Shaping a nanobody against an anti-anti-sigma factor

The target is an anti-anti-sigma factor from Aestuariispira insulae.

Target sequence: MRDEGWVKLIKFEGSRMYYDADDENGAKAVKLYGELTFNDHGSFNDLIEELSTGGTSNISCDLSGLEFIDSSGLGLLLLLTDRAKKNGWTLTFLKPQGQVAKMLKYTEISKQLALEE

Starting nanobody: QVQLQESGGGSVQPGGSLTLSCAASGYTGGIIASGWFRQAPGKENEGVAAIIVSSGSPTYADSVKGRFTISRDNAKDTVYLRMNSLKPEDTAIYYCASLRAEPDGSRIRTYWGQGTQVTVSS

In silico complex, binder last:
Amino acid sequence: MRDEGWVKLIKFEGSRMYYDADDENGAKAVKLYGELTFNDHGSFNDLIEELSTGGTSNISCDLSGLEFIDSSGLGLLLLLTDRAKKNGWTLTFLKPQGQVAKMLKYTEISKQLALEE
Amino acid sequence: QVQLQESGGGSVQPGGSLTLSCAASGYTGGIIASGWFRQAPGKENEGVAAIIVSSGSPTYADSVKGRFTISRDNAKDTVYLRMNSLKPEDTAIYYCASLRAEPDGSRIRTYWGQGTQVTVSS
């Protein structure tokens, strides 16, 4: 029973990055919450390590709980994309909202991400 | 890990009241939020109410505002949903949910109870 409803009920603004990662129908479902900035590179590397030791090559990364991203955070998403390419993973980013959606839409980095709206 | 046990469900007439409880056991740290979700037959899971533990700030779905009250006893790691003025459309399985951070990490996880049936029938 995986639920997307937290983001409709609560906000994570001002929070450091948190992530959730569960197996769903033979794929890994990742969800990011809070803010993704330079200070979160350690937490983001923990996520990458978790994905690298998993047995699944199909990964979705839901951004709907992510309330802010800066240029360092965009670089971290690119790092994940490069890691997916190297490892042969299928990686899709989903459901950016607000400021995050604006950043992804208007930067050259959005062209390098496998984003579904 | 965390186990959640709901109680307090049952059958009630329209206009009646019920209070649901959800007690957590096992790992009790890292809590970010407690909440209630429901699923009626043939419908998708719907968020009903949530409370952010650090602030005590509650949030409700529009369909239950003014009728339902979420509260939490932090010492008992127990969340409650007081449901007043119940309507037939409130009939559903109600699930307790707990959003928690793992120790020393950025990983969060939603823990779910098994669900408790609430039936409102005329």

Nothing here was tested at the bench: all structures and effects on binding are computed predictions.

What does isoleucine do in place of the nanobody's Gly105, in CDR3 (numbering sequentially along the chain)? The swap comes out level in the prediction. Glycine's backbone hydrogen bond to the target's Arg16 gives way to packing against that residue, and the binder's Ile108 picks up the target's Phe12. The trade appears even, so the starting design remains the parent, the best so far on which each round builds.

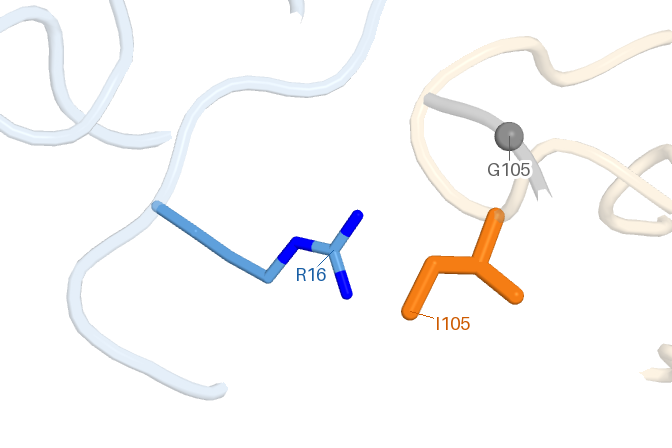
Isoleucine in place of Gly105 beside the target's Arg16, with the old side chain gray, the new one orange and target residues blue. Each close-up shows one of several predicted models, with close polar atoms joined by dashes; some don't hold up in repeat predictions, and the text doesn't count them.

How about aspartate in place of Ser34 in CDR1, with lysine for Ser106 and tryptophan for Arg107 in CDR3? This variant comes out far behind in the prediction, with no reliable bound arrangement. In the parent, Ser34 only grazes the target's Trp6, but Ser106 hydrogen-bonds to its Arg16 and Ser43, and Arg107 forms a salt bridge with its Glu50. Losing those polar links could be costly, though the swaps cannot be judged separately.

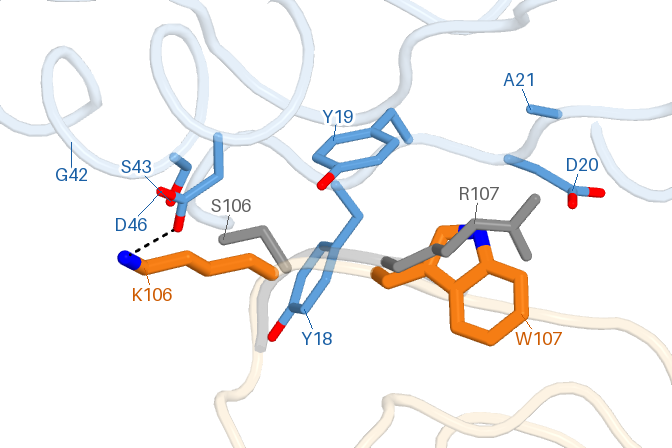
Lysine at 106 and tryptophan at 107 near the target's Tyr19, Ala21 and Ser43.

What if CDR3 takes valine in place of Leu99 and leucine in place of Arg107? The pair falls far behind, and the model cannot place it confidently. Leu99 packs against the target's Trp6 and Phe12, which a shorter valine might struggle to reach. Leucine could mimic arginine's packing on the target's Tyr19 and Ala21, but not its charge.

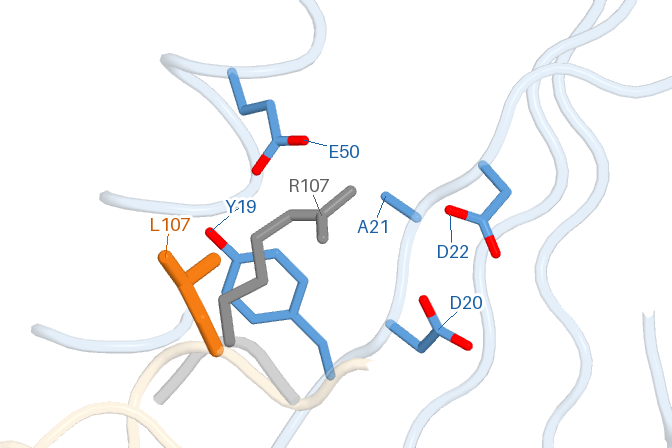
Leucine at 107, overlaid on the parent's pose, near the target's Tyr19, Ala21 and Glu50.

And asparagine in place of Ser34, glycine for Ser106 and aspartate for Arg107? The prediction puts this far behind, without a dependable pose. Glycine drops serine's hydroxyl, while aspartate reverses the charge facing the target's Glu50. Turning attraction into repulsion is a plausible cause.

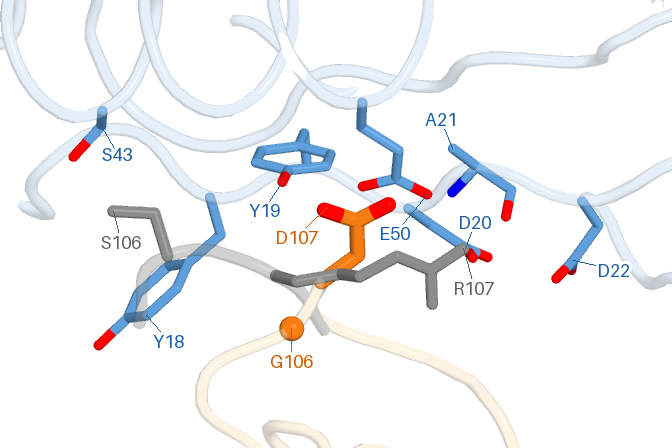
Glycine at 106 and aspartate at 107, overlaid on the parent's pose, near the target's Asp20, Ser43 and Glu50.

What comes of tyrosine in place of Ile32, in CDR1? This single swap lands far behind in the prediction, and no convincing complex emerges. Ile32 only brushes the target's Phe12, so lost contacts hardly explain it. The larger ring may crowd the interface or disturb the binder's own loop.

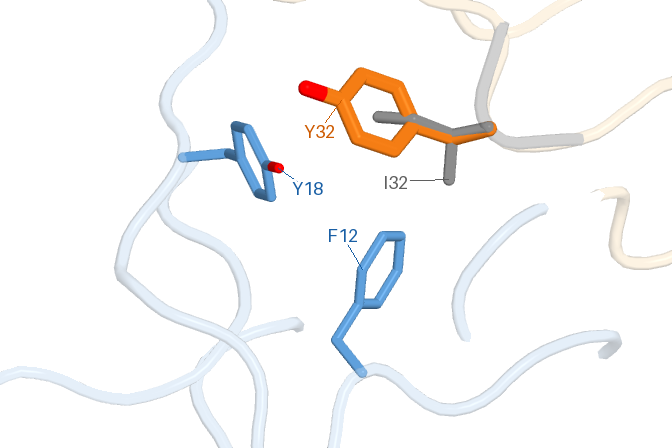
Tyrosine at 32, overlaid on the parent's pose, near the target's Phe12 and Tyr18.

How does CDR3 fare with phenylalanine in place of Leu99, alanine for Ser106 and isoleucine for Arg107? It comes out far behind, its binding mode uncertain. The swaps add bulk beside the target's Trp6 and Phe12 and remove the polar groups that reach its Ser43 and Glu50. Extra hydrophobic surface does not appear to compensate.

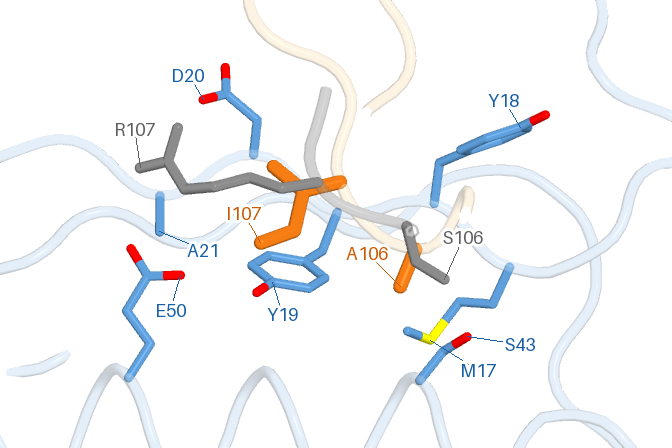
Alanine at 106 and isoleucine at 107, overlaid on the parent's pose, near the target's Tyr19, Ser43 and Glu50.

What about tryptophan in place of Ile108, alone? The prediction leaves it far behind, with no settled pose. In CDR3, Ile108 nestles against the target's Tyr18, Tyr19, Asp20 and Tyr33 while pairing backbone to backbone with Tyr19. An aromatic neighbourhood might seem to invite tryptophan, but the double ring is probably too big to fit with that pairing intact.

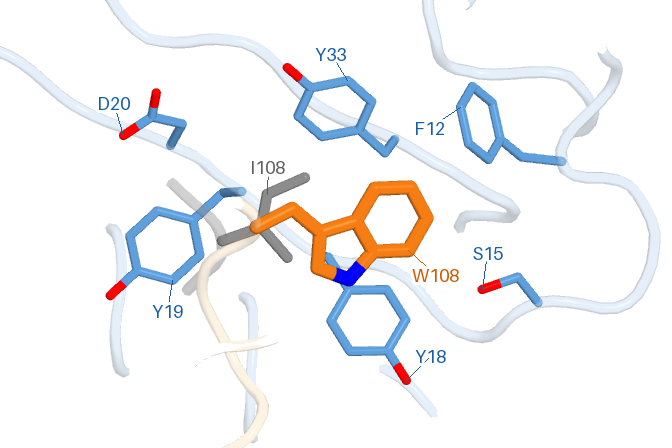
Tryptophan in place of Ile108 among the target's Phe12, Tyr18, Tyr19 and Tyr33.

What happens when tryptophan in place of Ile108 joins tryptophan for Ala97 and glutamate for Ser106? This CDR3 trio also comes out far behind, and cannot be positioned reliably. Little Ala97 lies directly against the target's Trp6, probably with scant room to grow, and glutamate brings negative charge near the target's Asp46. Since Trp108 alone causes a similar setback, the other swaps remain unjudged.

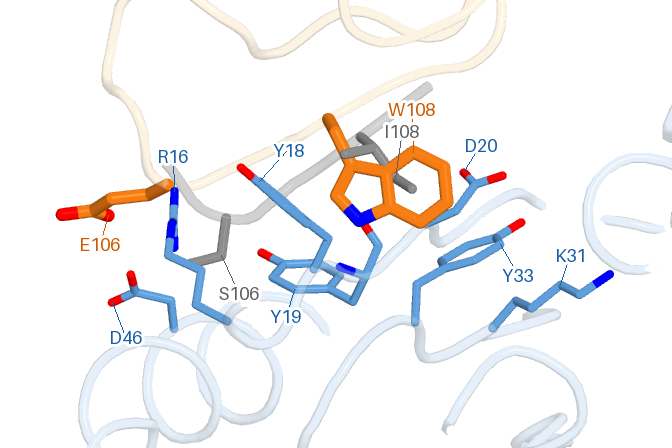
Glutamate at 106 and tryptophan at 108, overlaid on the parent's pose, near the target's Tyr18, Tyr33 and Asp46.

Where do asparagine in place of Ala50 and glutamate in place of Gly105 leave the design? Far behind in the prediction, again lacking a credible pose. Ala50, in CDR2, rests against the target's Leu9, where a larger polar group may be hard to bury. Position 105 has already accepted isoleucine, which casts some suspicion on asparagine, although glutamate's charge could matter too.

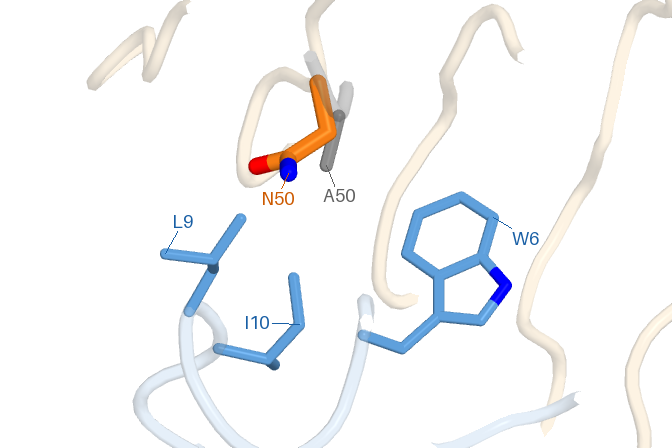
Asparagine in place of Ala50 near the target's Trp6, Leu9 and Ile10.

What does leucine do in place of Ile108? It comes out ahead in the prediction and becomes the new parent. Leucine keeps the backbone pairing with the target's Tyr19 and the packing on Tyr18, Tyr19 and Tyr33, while exchanging Asp20 for Phe12. Nearby, the binder's Ser106 gains contact with the target's Tyr18, and Leu99 lets go of Phe12. Leucine is the same size as isoleucine but branches farther from the backbone, which seems to suit this aromatic patch.

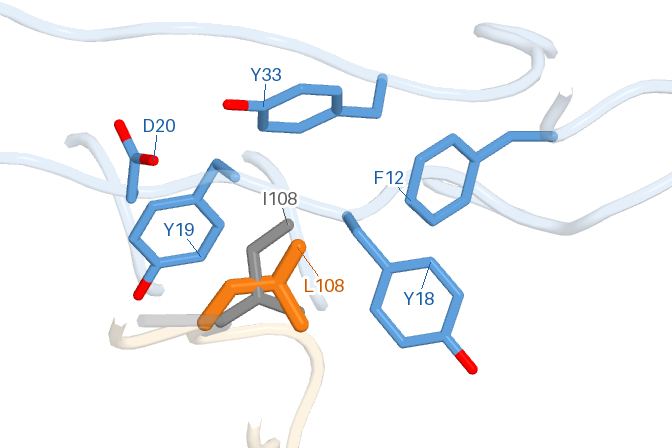
Leucine in place of Ile108 among the target's Phe12, Tyr18, Tyr19 and Tyr33.

How about lysine in place of Arg100 and threonine in place of Ser106? The prediction puts this CDR3 pair ahead, and both swaps carry forward. Neither residue at 100 holds a steady target contact. Threonine keeps the hydrogen bond to the target's Ser43 and the backbone pairing with Tyr19, but sheds serine's bonds to Arg16 and Met17 and its packing on Tyr18 and Tyr19.

Elsewhere, the binder's Leu99 regains the target's Phe12, and framework residues Glu44 and Gly47 meet the target's Asp3 and Glu4. The nanobody may be seated a little differently, but neither swap can claim the gain alone.

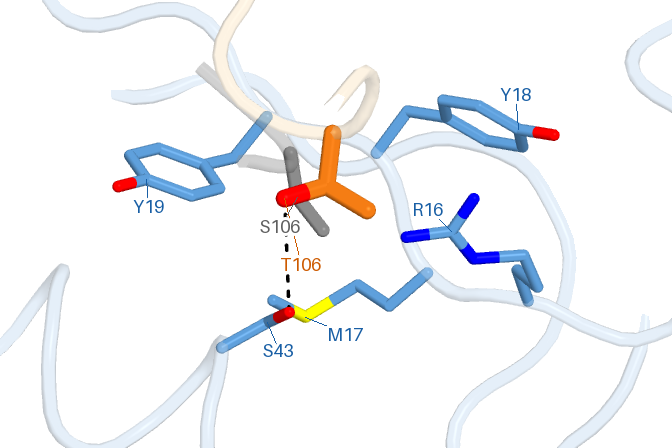
Threonine in place of Ser106 near the target's Arg16, Tyr19 and Ser43.

What follows from asparagine in place of Leu99 and isoleucine in place of Arg107? The variant drops far behind in the prediction, with no trustworthy pose. A polar amide replaces the leucine lying against the target's Trp6 and Phe12. Isoleucine cannot form arginine's salt bridges, which in this parent reach the target's Asp20 as well as Glu50. Either loss could matter.

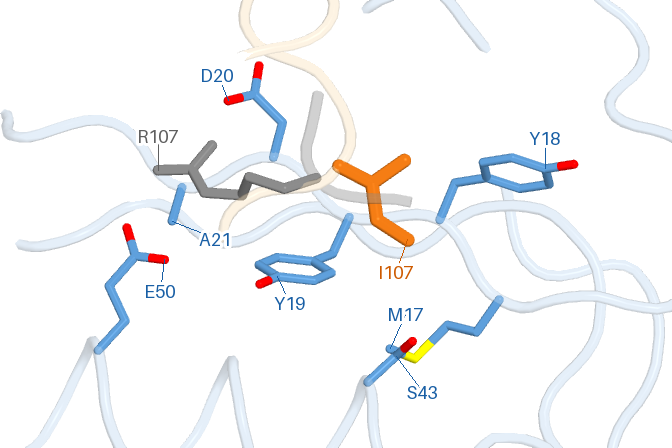
Isoleucine at 107, overlaid on the parent's pose, near the target's Tyr19, Asp20 and Glu50.

And glutamate in place of Ala33, arginine for Gly105 and isoleucine for Arg109? Together they come out far behind, and the model finds no clear placement. All the old residues touch the target only lightly, so their contacts explain little. One possibility is that glutamate, in CDR1, pushes a charge against the target's hydrophobic Trp6 and Ile10.

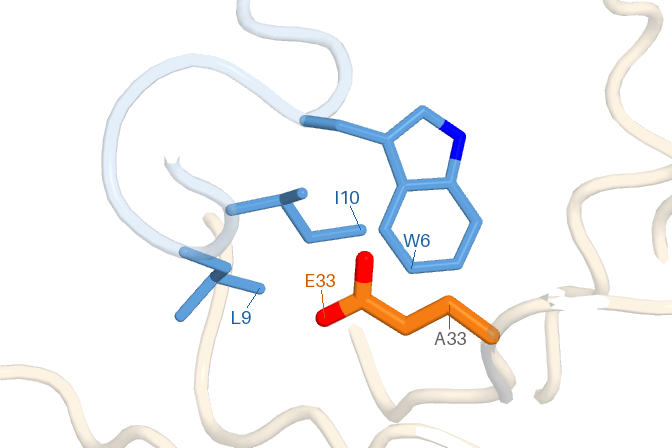
Glutamate at 33, overlaid on the parent's pose, near the target's Trp6, Leu9 and Ile10.

What if arginine goes in place of Ser34, tyrosine replaces Asp104 and tryptophan replaces Leu108? This set is far behind in the prediction, its pose unresolved. Removing Asp104 might ease repulsion from the target's Asp46, but tryptophan again has to fit among the target's aromatic rings. Crowding at 108 would account for every variant carrying it.

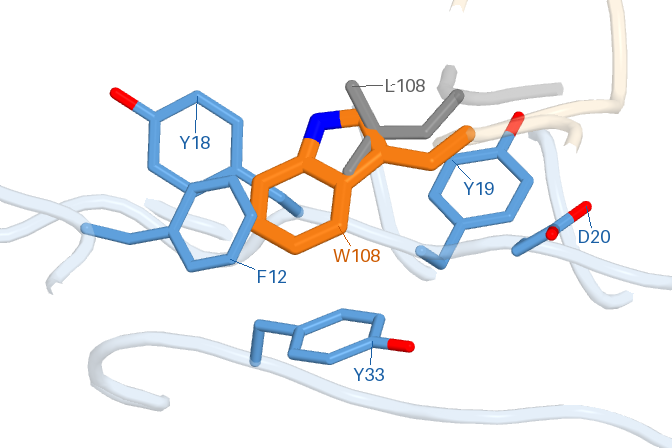
Tryptophan at 108, overlaid on the parent's pose, near the target's Phe12, Tyr18 and Tyr33.

How does isoleucine fare in place of Thr59, in CDR2? It comes out far behind in the prediction. Threonine both packs on the target's Leu9 and hydrogen-bonds to its backbone, whereas the similarly branched isoleucine only packs. The binder's Phe37 also loses the target's Gly5 and Leu9. Despite some new packing elsewhere, the hydroxyl appears important for holding this target loop.

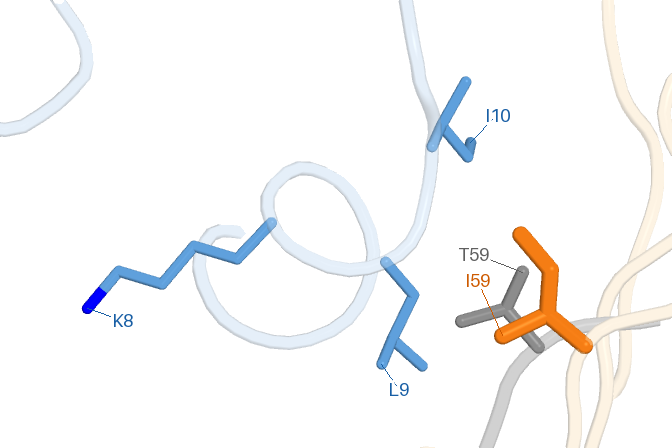
Isoleucine in place of Thr59 beside the target's Lys8, Leu9 and Ile10.

What about glycine in place of Asp104, serine for Gly105 and glycine for Thr106? The prediction calls it about even, and the parent stays. Gly106 loses the hydrogen bond to the target's Ser43 but keeps the backbone pairing with Tyr19, while Ser105 makes backbone hydrogen bonds to the target's Arg16 and Ser43. The charge near the target's Asp46 disappears, as does the salt bridge from the binder's Arg107 to Asp20. This stretch seems able to swap side chains while its backbone stays engaged.

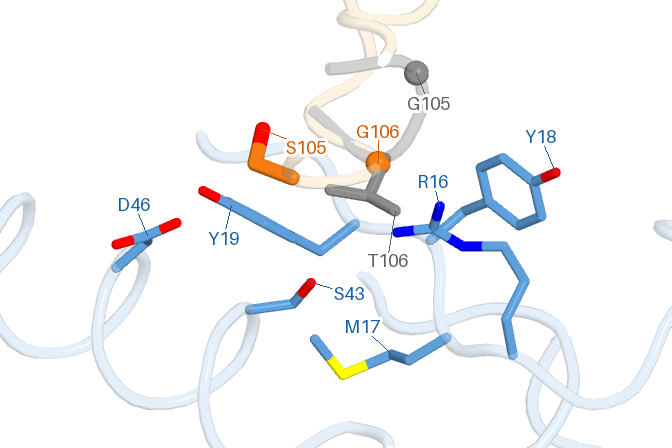
Serine at 105 and glycine at 106 near the target's Arg16, Tyr19 and Ser43.

What does leucine do in place of Thr59? The swap ends up far behind in the prediction. Leucine packs on the target's Ile10 as well as Leu9, yet it cannot hydrogen-bond to the Leu9 backbone. With both hydrophobic replacements faring poorly, the missing hydroxyl is the likeliest explanation.

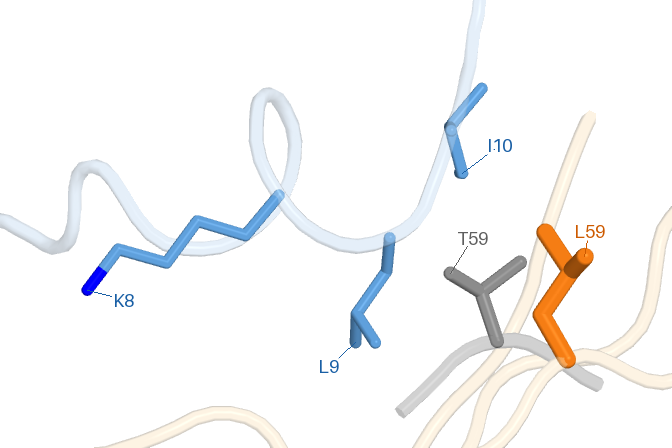
Leucine in place of Thr59 beside the target's Lys8, Leu9 and Ile10.

How do threonine in place of Ser34, glutamine for Ile52 and glutamate for Ser57 work together? They come out ahead in the prediction, and all enter the parent. In CDR2, Gln52 packs on the target's Ile10 as isoleucine did. Neither Thr34 nor Glu57 makes a steady target contact, and the binder's Glu46 now sits near the like-charged Glu4 of the target. These contacts do not explain the gain.

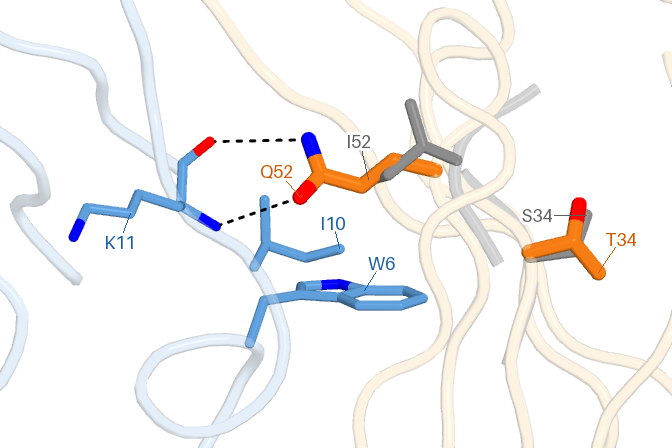
Threonine at 34 and glutamine at 52 near the target's Trp6, Ile10 and Lys11.

What happens with arginine in place of Gln52? It comes out behind in the prediction, so glutamine stays. Arginine gains a hydrogen bond to the backbone of the target's Lys11 but gives up the packing on Ile10. Isoleucine and glutamine both make that contact, suggesting it is worth more than the new bond.

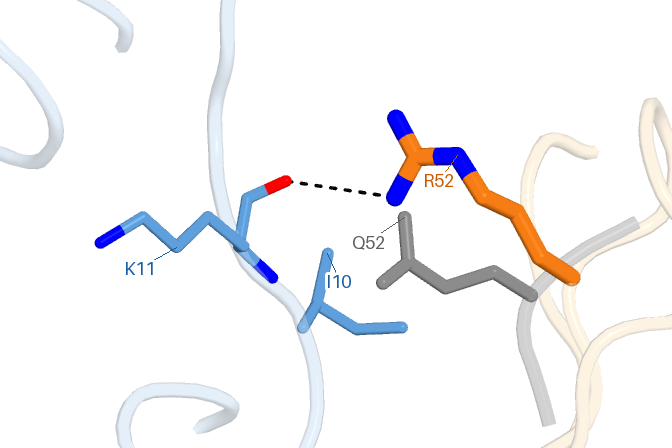
Arginine in place of Gln52 beside the target's Ile10 and Lys11.

The best design overall carries Thr34, Gln52, Glu57, Lys100, Thr106 and Leu108. It comes out far ahead of the start in the prediction, with moderate confidence in its modelled interface.

Final nanobody: QVQLQESGGGSVQPGGSLTLSCAASGYTGGIIATGWFRQAPGKENEGVAAIQVSSGEPTYADSVKGRFTISRDNAKDTVYLRMNSLKPEDTAIYYCASLKAEPDGTRLRTYWGQGTQVTVSS

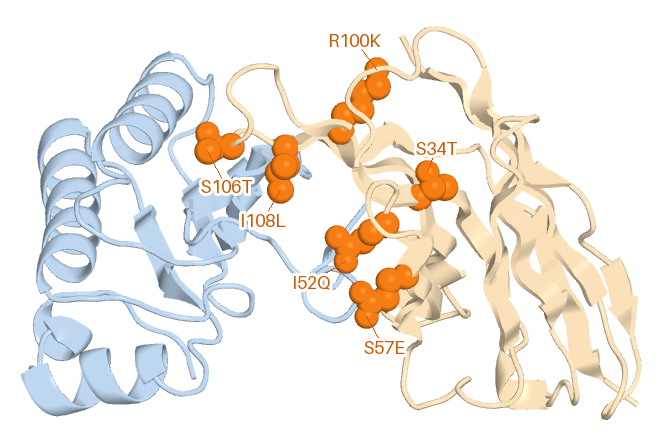
The final complex, with the target pale blue, the binder pale orange and side chains that differ from the start as orange spheres.

What does this target want from a binder? The predictions favor a CDR3 that pairs with the backbone of the target's Tyr19 through positions 106 and 108. Leucine suits 108, among the target's Phe12, Tyr18 and Tyr33, while 104 to 106 can accept other small residues. They also favor keeping Arg107 facing the target's Asp20 and Glu50: every variant without it falls far behind, although it is never swapped alone.

Along the target's N-terminal loop, the predictions favor threonine at binder position 59 for its hydrogen bond to Leu9, and a side chain at 52 that packs on Ile10. The binder's Phe37, Ala97, Leu99 and Thr110 gather around the target's Trp6, and Ala50 rests on Leu9, all contacts that look worth preserving. The clearest things to avoid are tryptophan at 108, tyrosine at 32, isoleucine or leucine at 59 and arginine at 52.